# Sequence changes in a minibinder against a putative pterin-4-alpha-carbinolamine dehydratase

Target sequence: MTVKLTEQEVSDALSELKGWELRDGKLCTDLEFDNFISAFAFMTRVAMRAEKIDHHPEWSNVYKKVSIALTTHDAGGLSAKDLALAEAIKQELSR

Starting binder, 83 residues: MSAREEQEALRRELLRLIAAEFGPGVEVRMPSEPGYPSPYIEVRINGYELVMPLYVGGMSEEDLEAAARAMRAEIEENKELLR

Folding the sequences together gives this model.
Amino acid sequence: MTVKLTEQEVSDALSELKGWELRDGKLCTDLEFDNFISAFAFMTRVAMRAEKIDHHPEWSNVYKKVSIALTTHDAGGLSAKDLALAEAIKQELSR
Amino acid sequence: MSAREEQEALRRELLRLIAAEFGPGVEVRMPSEPGYPSPYIEVRINGYELVMPLYVGGMSEEDLEAAARAMRAEIEENKELLR
Repeated sequence: MTVKLTEQEVSDALSELKGWELRDGKLCTDLEFDNFISAFAFMTRVAMRAEKIDHHPEWSNVYKKVSIALTTHDAGGLSAKDLALAEAIKQELSR
Repeated sequence: MSAREEQEALRRELLRLIAAEFGPGVEVRMPSEPGYPSPYIEVRINGYELVMPLYVGGMSEEDLEAAARAMRAEIEENKELLR
């Protein structure tokens, strides 16, 4: 059901996603906030978006820093779900 | 206590504060899955499950209280996302 994106589709998406890059086939970004509370508030918003999309990031938090990696196990790589979640994250970063 | 034990205690305190902010309709837990590189929390609210990583090292009680209030504010401000 979940379809892996082509290399061209990934390349096109990356041109629109400033601050993201491929690492080991995953769509990744490293973020730093002013403090832990700002990072935690951001993660709360992303968790709500992830739950609504039913697609969740591989991510970690250390104090005011958040590292995010997106992938779709069922697709064996990146899928449209990863792009949808990346767009949701981009929207939450602009708020 | 060890650094690891201190971290777990702080996470448990944050979860307690979150539960206090939302009242009895919210369930919070700290899953313990072997092999996970960082701890996670789960907050169940309005039939949704919010899962996020969490490191609280060096945080004061006042910081944990502020974090719990921030979570409540974000959920209230963005409840459309959970509809």

The site on the target, a putative pterin-4-alpha-carbinolamine dehydratase, includes a helical face running from F36 to K52, a strand from W59 to V62, and the loop residues Y63 and R95. The binder meets it mainly through its third strand, the following loop and its second helix. All structures and outcomes here are computed, and no binding has been measured.

Each variant is built on and compared with the current lead, the best design up to that point.

## I75V and N78L

In the binder's second helix, I75 rests on target T44 and M48, while N78 touches M48 and hydrogen-bonds to target R95. The sequence containing I75V and N78L is predicted to bind far more loosely than the starting design. No reliable pose emerges. Leucine cannot make the side-chain hydrogen bond, which may matter, but the effects of the changes cannot be separated.

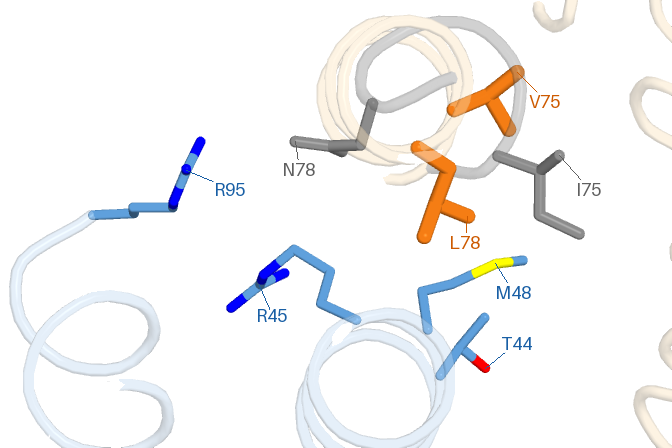
I75V and N78L near target T44, R45, M48 and R95, with old side chains gray, new ones orange and target residues blue. Here and below, any dashes link polar atoms that lie close in one sampled model; the text goes by what most predictions agree on, which may be fewer bonds.

## Y40M and P53I

Binder Y40, in the second strand, hydrogen-bonds to the backbone of target W59. Binder P53, in the third, sits against target M43, W59, S60 and N61. Predicted affinity declines steeply from the current lead. Binder M40 finds no lasting partner, I53 only grazes the proline's former neighbors, and the backbone bond from binder E49 to target E51 disappears. A branched side chain may fit poorly where the compact ring sat.

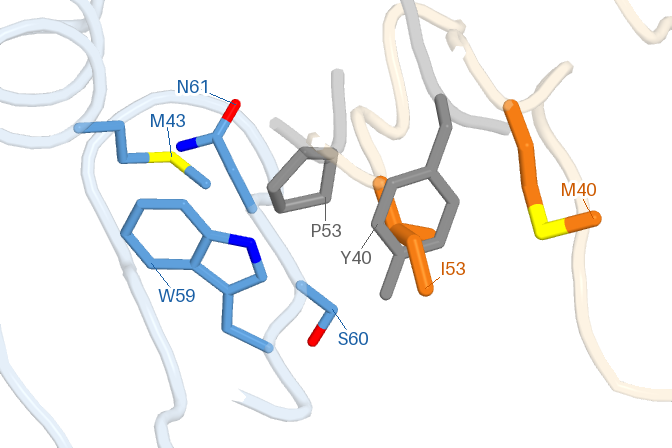
P53I and Y40M beside target M43, W59, S60 and N61.

## P53A and A66Q

Binder P53 lies against target M43 and W59 to N61, and A66, in the second helix, touches target I37. These changes yield a binder expected to grip much less firmly. Q66 still reaches I37. A53 retains S60 and gains a backbone hydrogen bond to N61, but leaves M43 and W59. The new bond apparently does not offset the lost packing, although Q66 could share the blame.

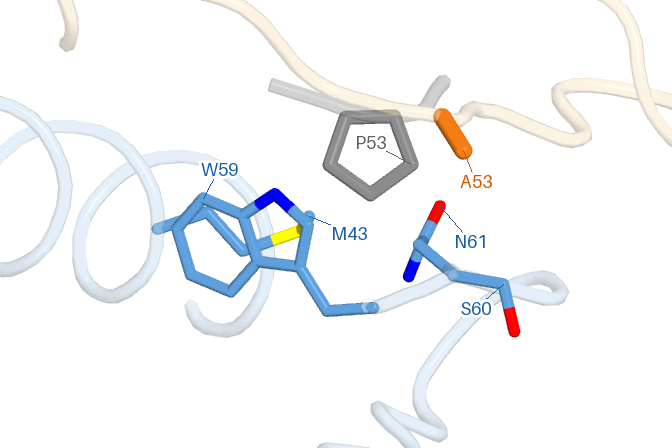
P53A with target M43, W59, S60 and N61.

## Y48V and E49D

Both positions lie in the binder's third strand beside target E51, which Y48 touches and the E49 backbone hydrogen-bonds. After Y48V and E49D, the binder is predicted to bind more tightly, and this variant becomes the current lead. V48 keeps the contact, whereas D49 only brushes E51. Valine generally suits strands, but the contacts do not explain the gain.

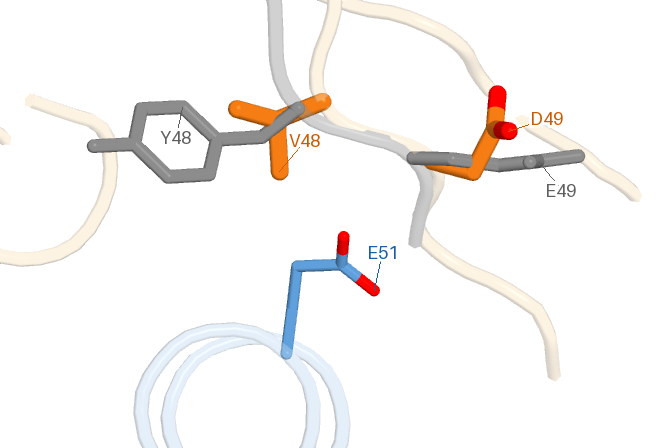
Y48V and E49D next to target E51.

## S38N and N78F

Binder S38, in a loop, skims target S60, and N78 contacts target M48 and R95. The computed consequence for complex formation is a large loss. N38 remains marginal. F78 preserves the M48 contact but not the hydrogen bond, and R95 instead forms salt bridges with binder E74 and E77. Position 78 may need a small polar side chain.

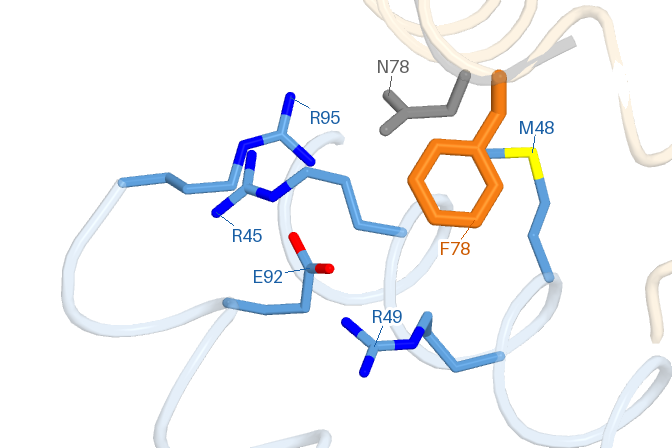
N78F among target R45, M48, R49, E92 and R95.

## I18K, Y55A, A67E and L81F

Binder I18, in the first helix, grazes target F40, and A67 sits against it. The loop residue Y55 hydrogen-bonds through its backbone to target N61 and touches V62 and Y63, while binder L81 covers target M48 and R49. In the model, this variant greatly underperforms the current lead and has no dependable pose. New charges beside F40 and removal of the tyrosine ring are both plausible causes, but no change is isolated.

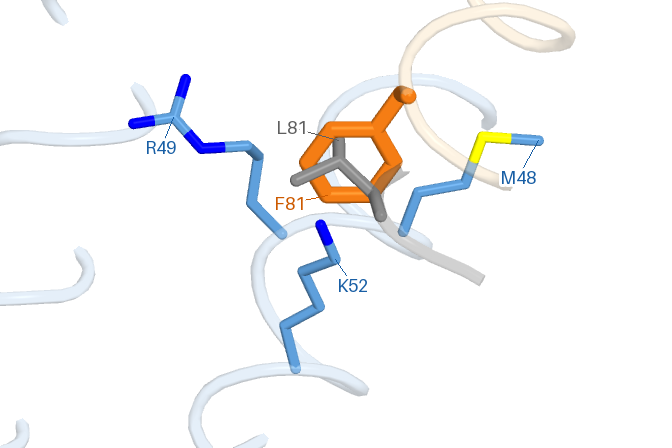
L81F near target M48, R49 and K52.

## D63E and L82G

In the binder's second helix, D63 lightly contacts target I37 and L82 rests on target M48. The sequence containing D63E and L82G is expected to bind much more loosely. E63 stays peripheral, and G82 makes a backbone hydrogen bond to target K52. Both binder L81 and position 82 leave M48, and the bond from N78 to target R95 is lost. Glycine probably removes nonpolar cover and loosens the helix end.

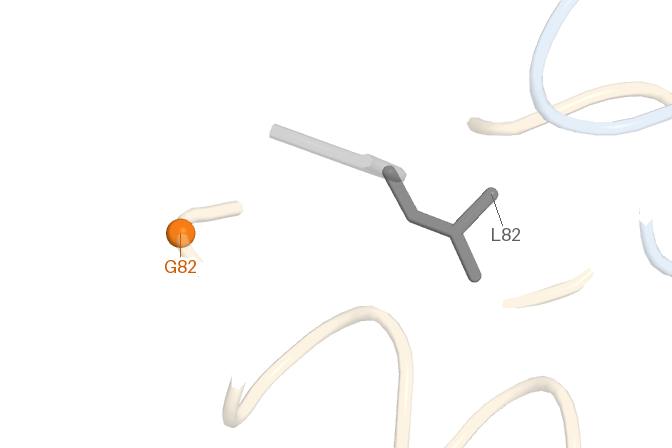
The L82G site, with the old binder laid onto the new pose.

## G57A and A67Y

Binder G57, in the loop after the third strand, just reaches target Y63, and A67 faces target F40. Modelled affinity falls far below that of the current lead. A57 remains marginal. Y67 spreads across target F36, I37 and F40, while binder I41 loses F40 and A66 loses I37. The ring may crowd a closely fitted spot, so its extra contacts need not help.

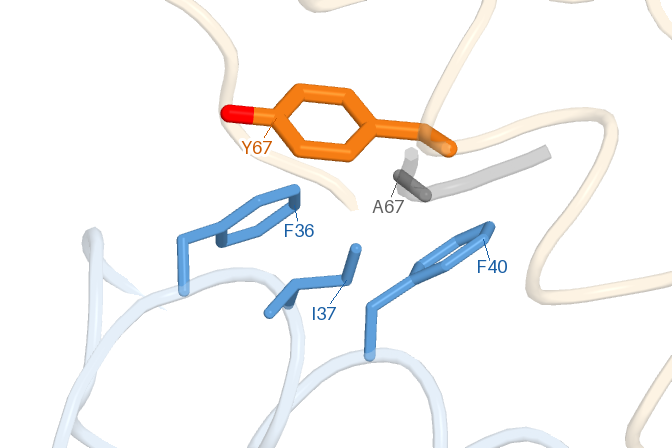
A67Y against target F36, I37 and F40.

## M59Y and D63I

Binder M59, in the same loop, touches target F36, and binder D63 grazes target I37. The changes yield a binder predicted to grip about as firmly as the current lead, which is retained. Y59 adds target Y63 to the F36 contact, and I63 settles against I37. This edge seems to accept more nonpolar contact without rewarding it.

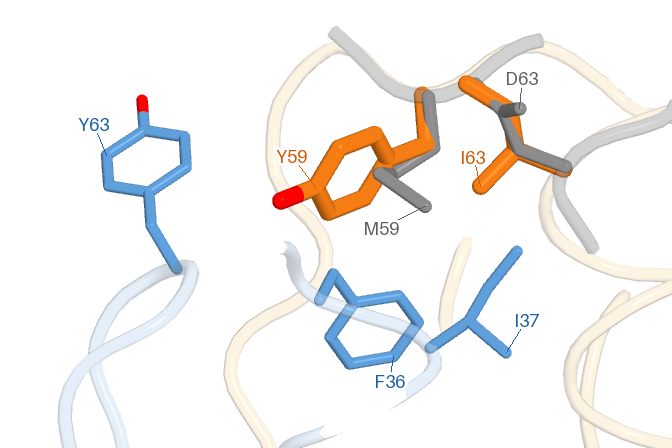
M59Y and D63I with target F36, I37 and Y63.

## L54F and I75D

Binder L54 lies in the loop against target F36 and F40, and I75 covers target T44 and M48. After L54F and I75D, predicted binding is far weaker, and the complex cannot be placed with confidence. Aspartate would put a charge on a largely nonpolar surface, and phenylalanine may be too bulky beside the target's rings. Either could account for the loss.

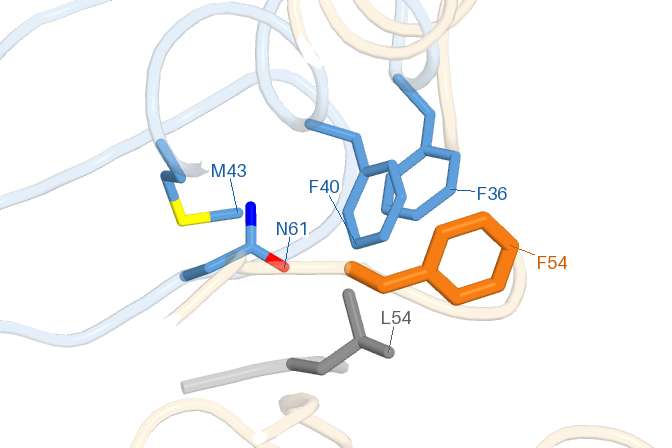
L54F near target F36, F40, M43 and N61, with the variant laid onto the earlier design's pose.

## Y40F and E74V

In the current lead, binder Y40 only skims target W59. Binder E74 lies along target A41, T44 and R45 and forms a salt bridge with R45. The changes make essentially no computed difference to complex formation and are not kept. Binder F40 has no persistent contact, while V74 preserves the packing without the charge. The tyrosine hydroxyl and the salt bridge therefore appear dispensable here.

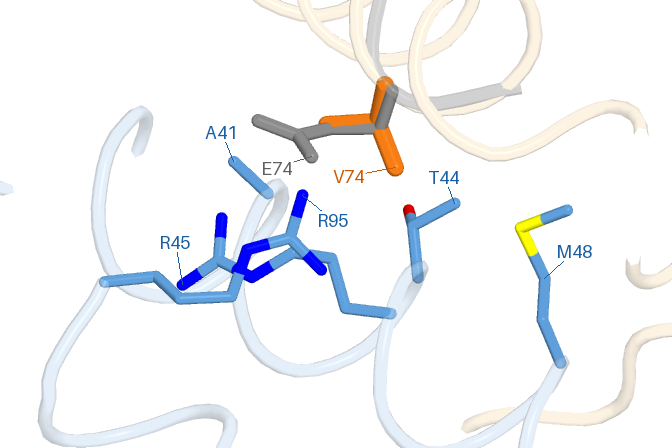
E74V with target A41, T44, R45, M48 and R95.

## G57H and I75V

Binder G57 grazes target Y63, and I75 rests on target T44 and M48. This variant is predicted to outperform the current lead and replaces it. H57 and V75 touch the same partners only lightly, and binder M59 takes over the Y63 contact from Y55. These shifts offer no clear explanation. Valine is evidently acceptable at 75, which points toward N78L as the problem in the first variant.

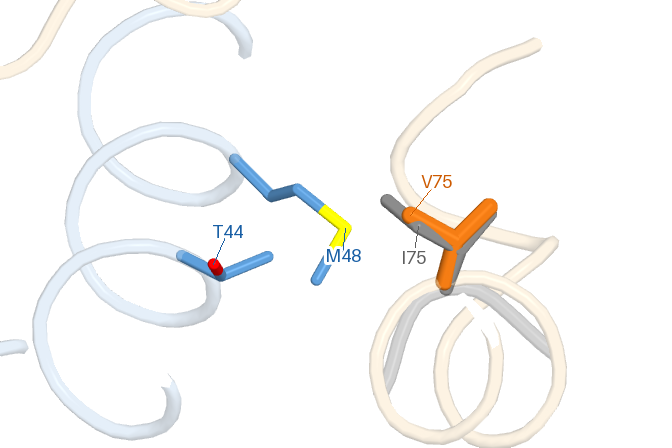
I75V beside target T44 and M48.

## A20E and R83Q

Binder A20, in the first helix, has no regular target partner, and the terminal R83 brushes target K52. The sequence containing A20E and R83Q is expected to bind with about the same tightness, so the current lead stands. E20 and Q83 reproduce those slight or absent contacts, consistent with positions outside the main interface.

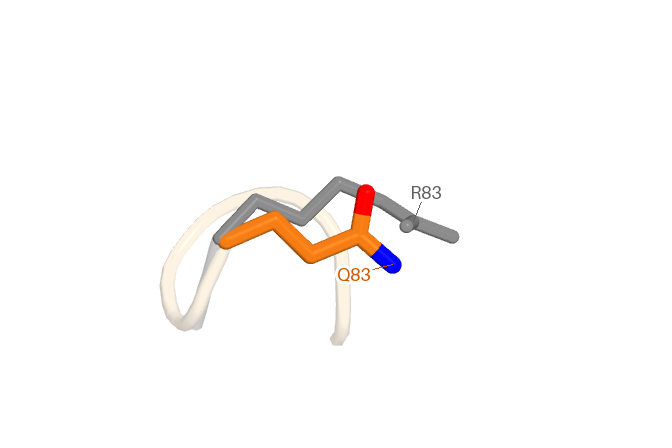
The R83Q site, with no target residue close enough to be drawn.

## L14G, I18V, M52L and G58P

L14 and I18, in the binder's first helix, both touch target F40. Binder M52, in the third strand, spans target F40, M43, T44 and W59, while G58 has no regular partner. Predicted affinity drops sharply. G14, V18 and P58 make no lasting contact, and L52 reaches only target T44 and A47. The backbone bond from binder Y55 to target N61 also goes. Leucine may lack methionine's reach, although glycine could also weaken the first helix.

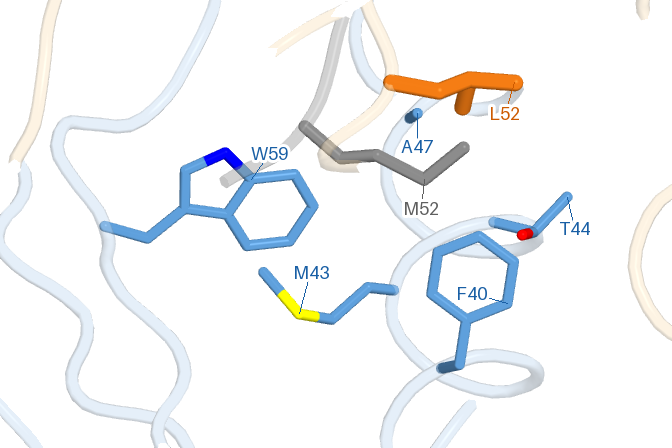
M52L among target F40, M43, T44, A47 and W59.

## A20E and P39N

Neither binder A20 nor the loop residue P39 contacts the target consistently. The changes yield a binder modelled to grip about as firmly as the current lead, and they are not carried forward. E20 and N39 also stay clear of the target, which probably explains the tolerance.

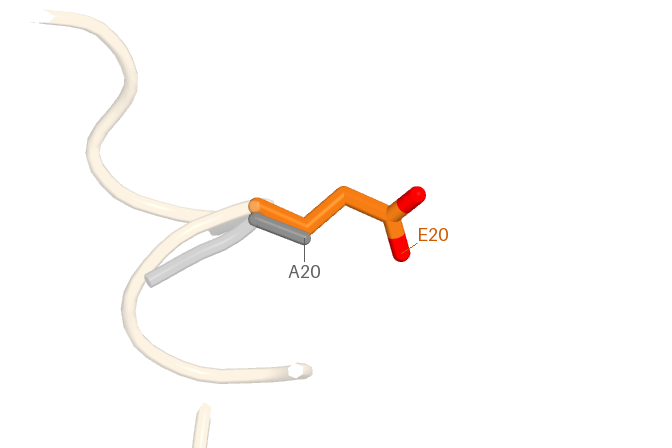
The A20E site, with no target residue close enough to be drawn.

## H57K, E74M, E76K and N78V

Binder H57 grazes target Y63, E74 lies along target A41, T44 and R45, E76 has no regular partner, and N78 contacts target M48 and R95. After these changes, the binder is expected to bind far more loosely, and no credible pose is found. The tolerance of E74V argues against the salt bridge alone as the cause. Loss of N78 is again suspect, as is the more positive charge approaching target R45 and R95.

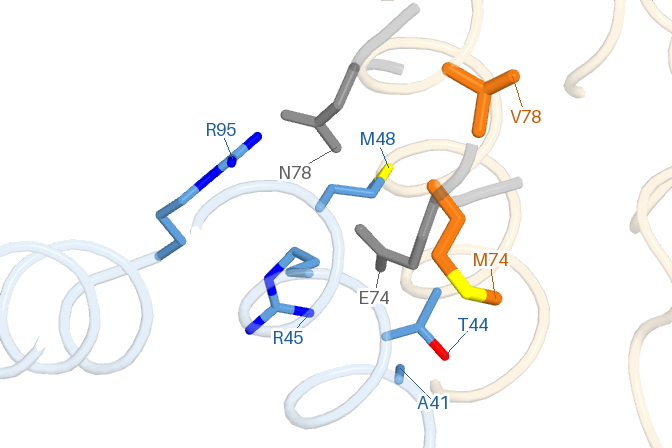
E74M and N78V near target A41, T44, R45, M48 and R95.

## L10K, M30P, V56L and R83Q

Binder L10, in the first helix, and M30, in a loop, make no regular target contact. Binder V56 touches target F36, and R83 brushes target K52. The computed consequence for complex formation is a gain, and this variant becomes the current lead. L56 only grazes F36, and the other new residues have no lasting partner. Binder Y55 regains target Y63, but other contacts lapse, including binder L14 with target F40. The contacts leave the gain unexplained, though an effect on the binder's own fold is possible.

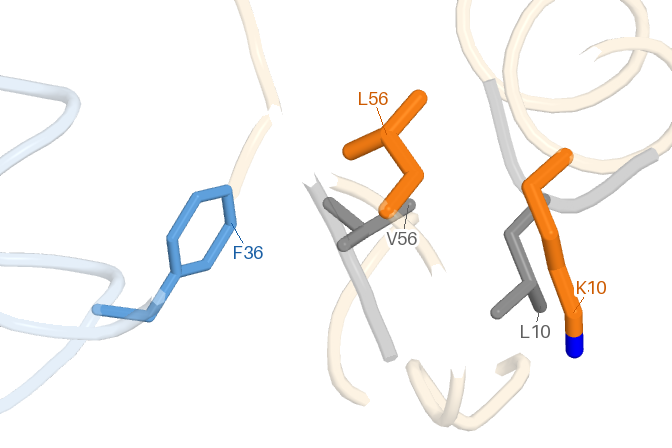
V56L and L10K, shown with target F36.

## D49R and M52N

Binder D49 skims target E51, and M52 spans target F40, M43, T44 and W59. The model has this variant underperforming the current lead by a wide margin, without a trustworthy pose. Arginine could in principle pair with E51, so the likelier cause is the short, polar asparagine in a nonpolar pocket.

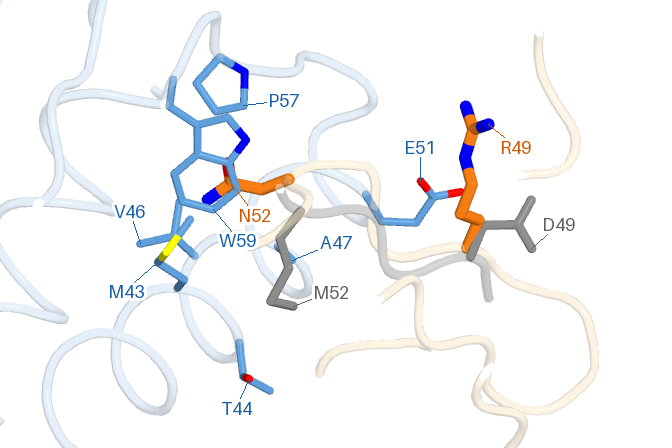
M52N and D49R near target M43, T44, V46, A47, E51, P57 and W59, with the variant laid onto the earlier design's pose.

## L54I and L56I

Binder L54 contacts target F36, F40 and N61, and L56 grazes F36. The sequence containing L54I and L56I is predicted to bind more loosely and is set aside. I54 keeps the aromatic contacts but loses N61, and I56 sits more closely on F36. Binder Y55 gains a backbone bond to target Y63, while binder M59 loses that residue. Branching near the backbone may reshape the loop unfavorably.

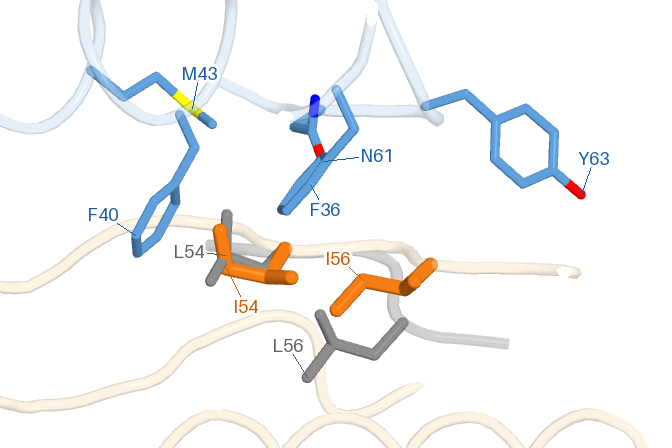
L54I and L56I with target F36, F40, M43, N61 and Y63.

## The final design and what the target favors

The best design carries L10K, M30P, Y48V, E49D, V56L, G57H, I75V and R83Q. It has a confidently modelled interface and is predicted to bind far better than the start.

Final sequence: MSAREEQEAKRRELLRLIAAEFGPGVEVRPPSEPGYPSPYIEVRINGVDLVMPLYLHGMSEEDLEAAARAMRAEVEENKELLQ

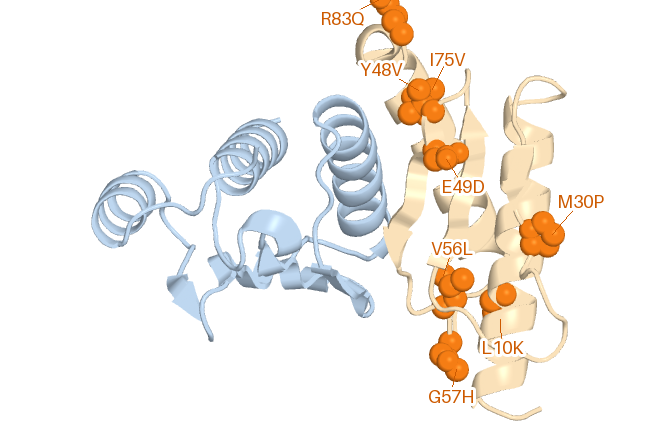
The whole final complex, with the target pale blue, the binder pale orange and side chains that differ from the start as orange spheres.

Because every variant combines changes, preferences at single positions are inferences. The predictions favor closely fitted nonpolar side chains over the target's helical face: a long, flexible methionine at binder 52 reaching target F40, M43, T44 and W59, leucine at 54 against F36 and F40, and a small alanine at 67. Binder L50, L81 and L82 cover target M48, and A66 and M71 add contacts to target I37 and F40, respectively.

Along the target strand and the loop after it, the favored design keeps binder P53 and Y55, with backbone hydrogen bonds from Y55 to target N61 and from H57 to target Y63. Among polar side chains, binder N78, bonded to target R95, appears more important than the E74 salt bridge. Binder positions 20, 39, 59, 63 and 83 seem permissive.

The predictions argue against replacing binder M52, P53, L54 or N78, placing bulk at 67, charge at 67 or 75, or glycine at 82. Added contacts alone do not signal tighter predicted binding, and the gains here come with the core side chains preserved.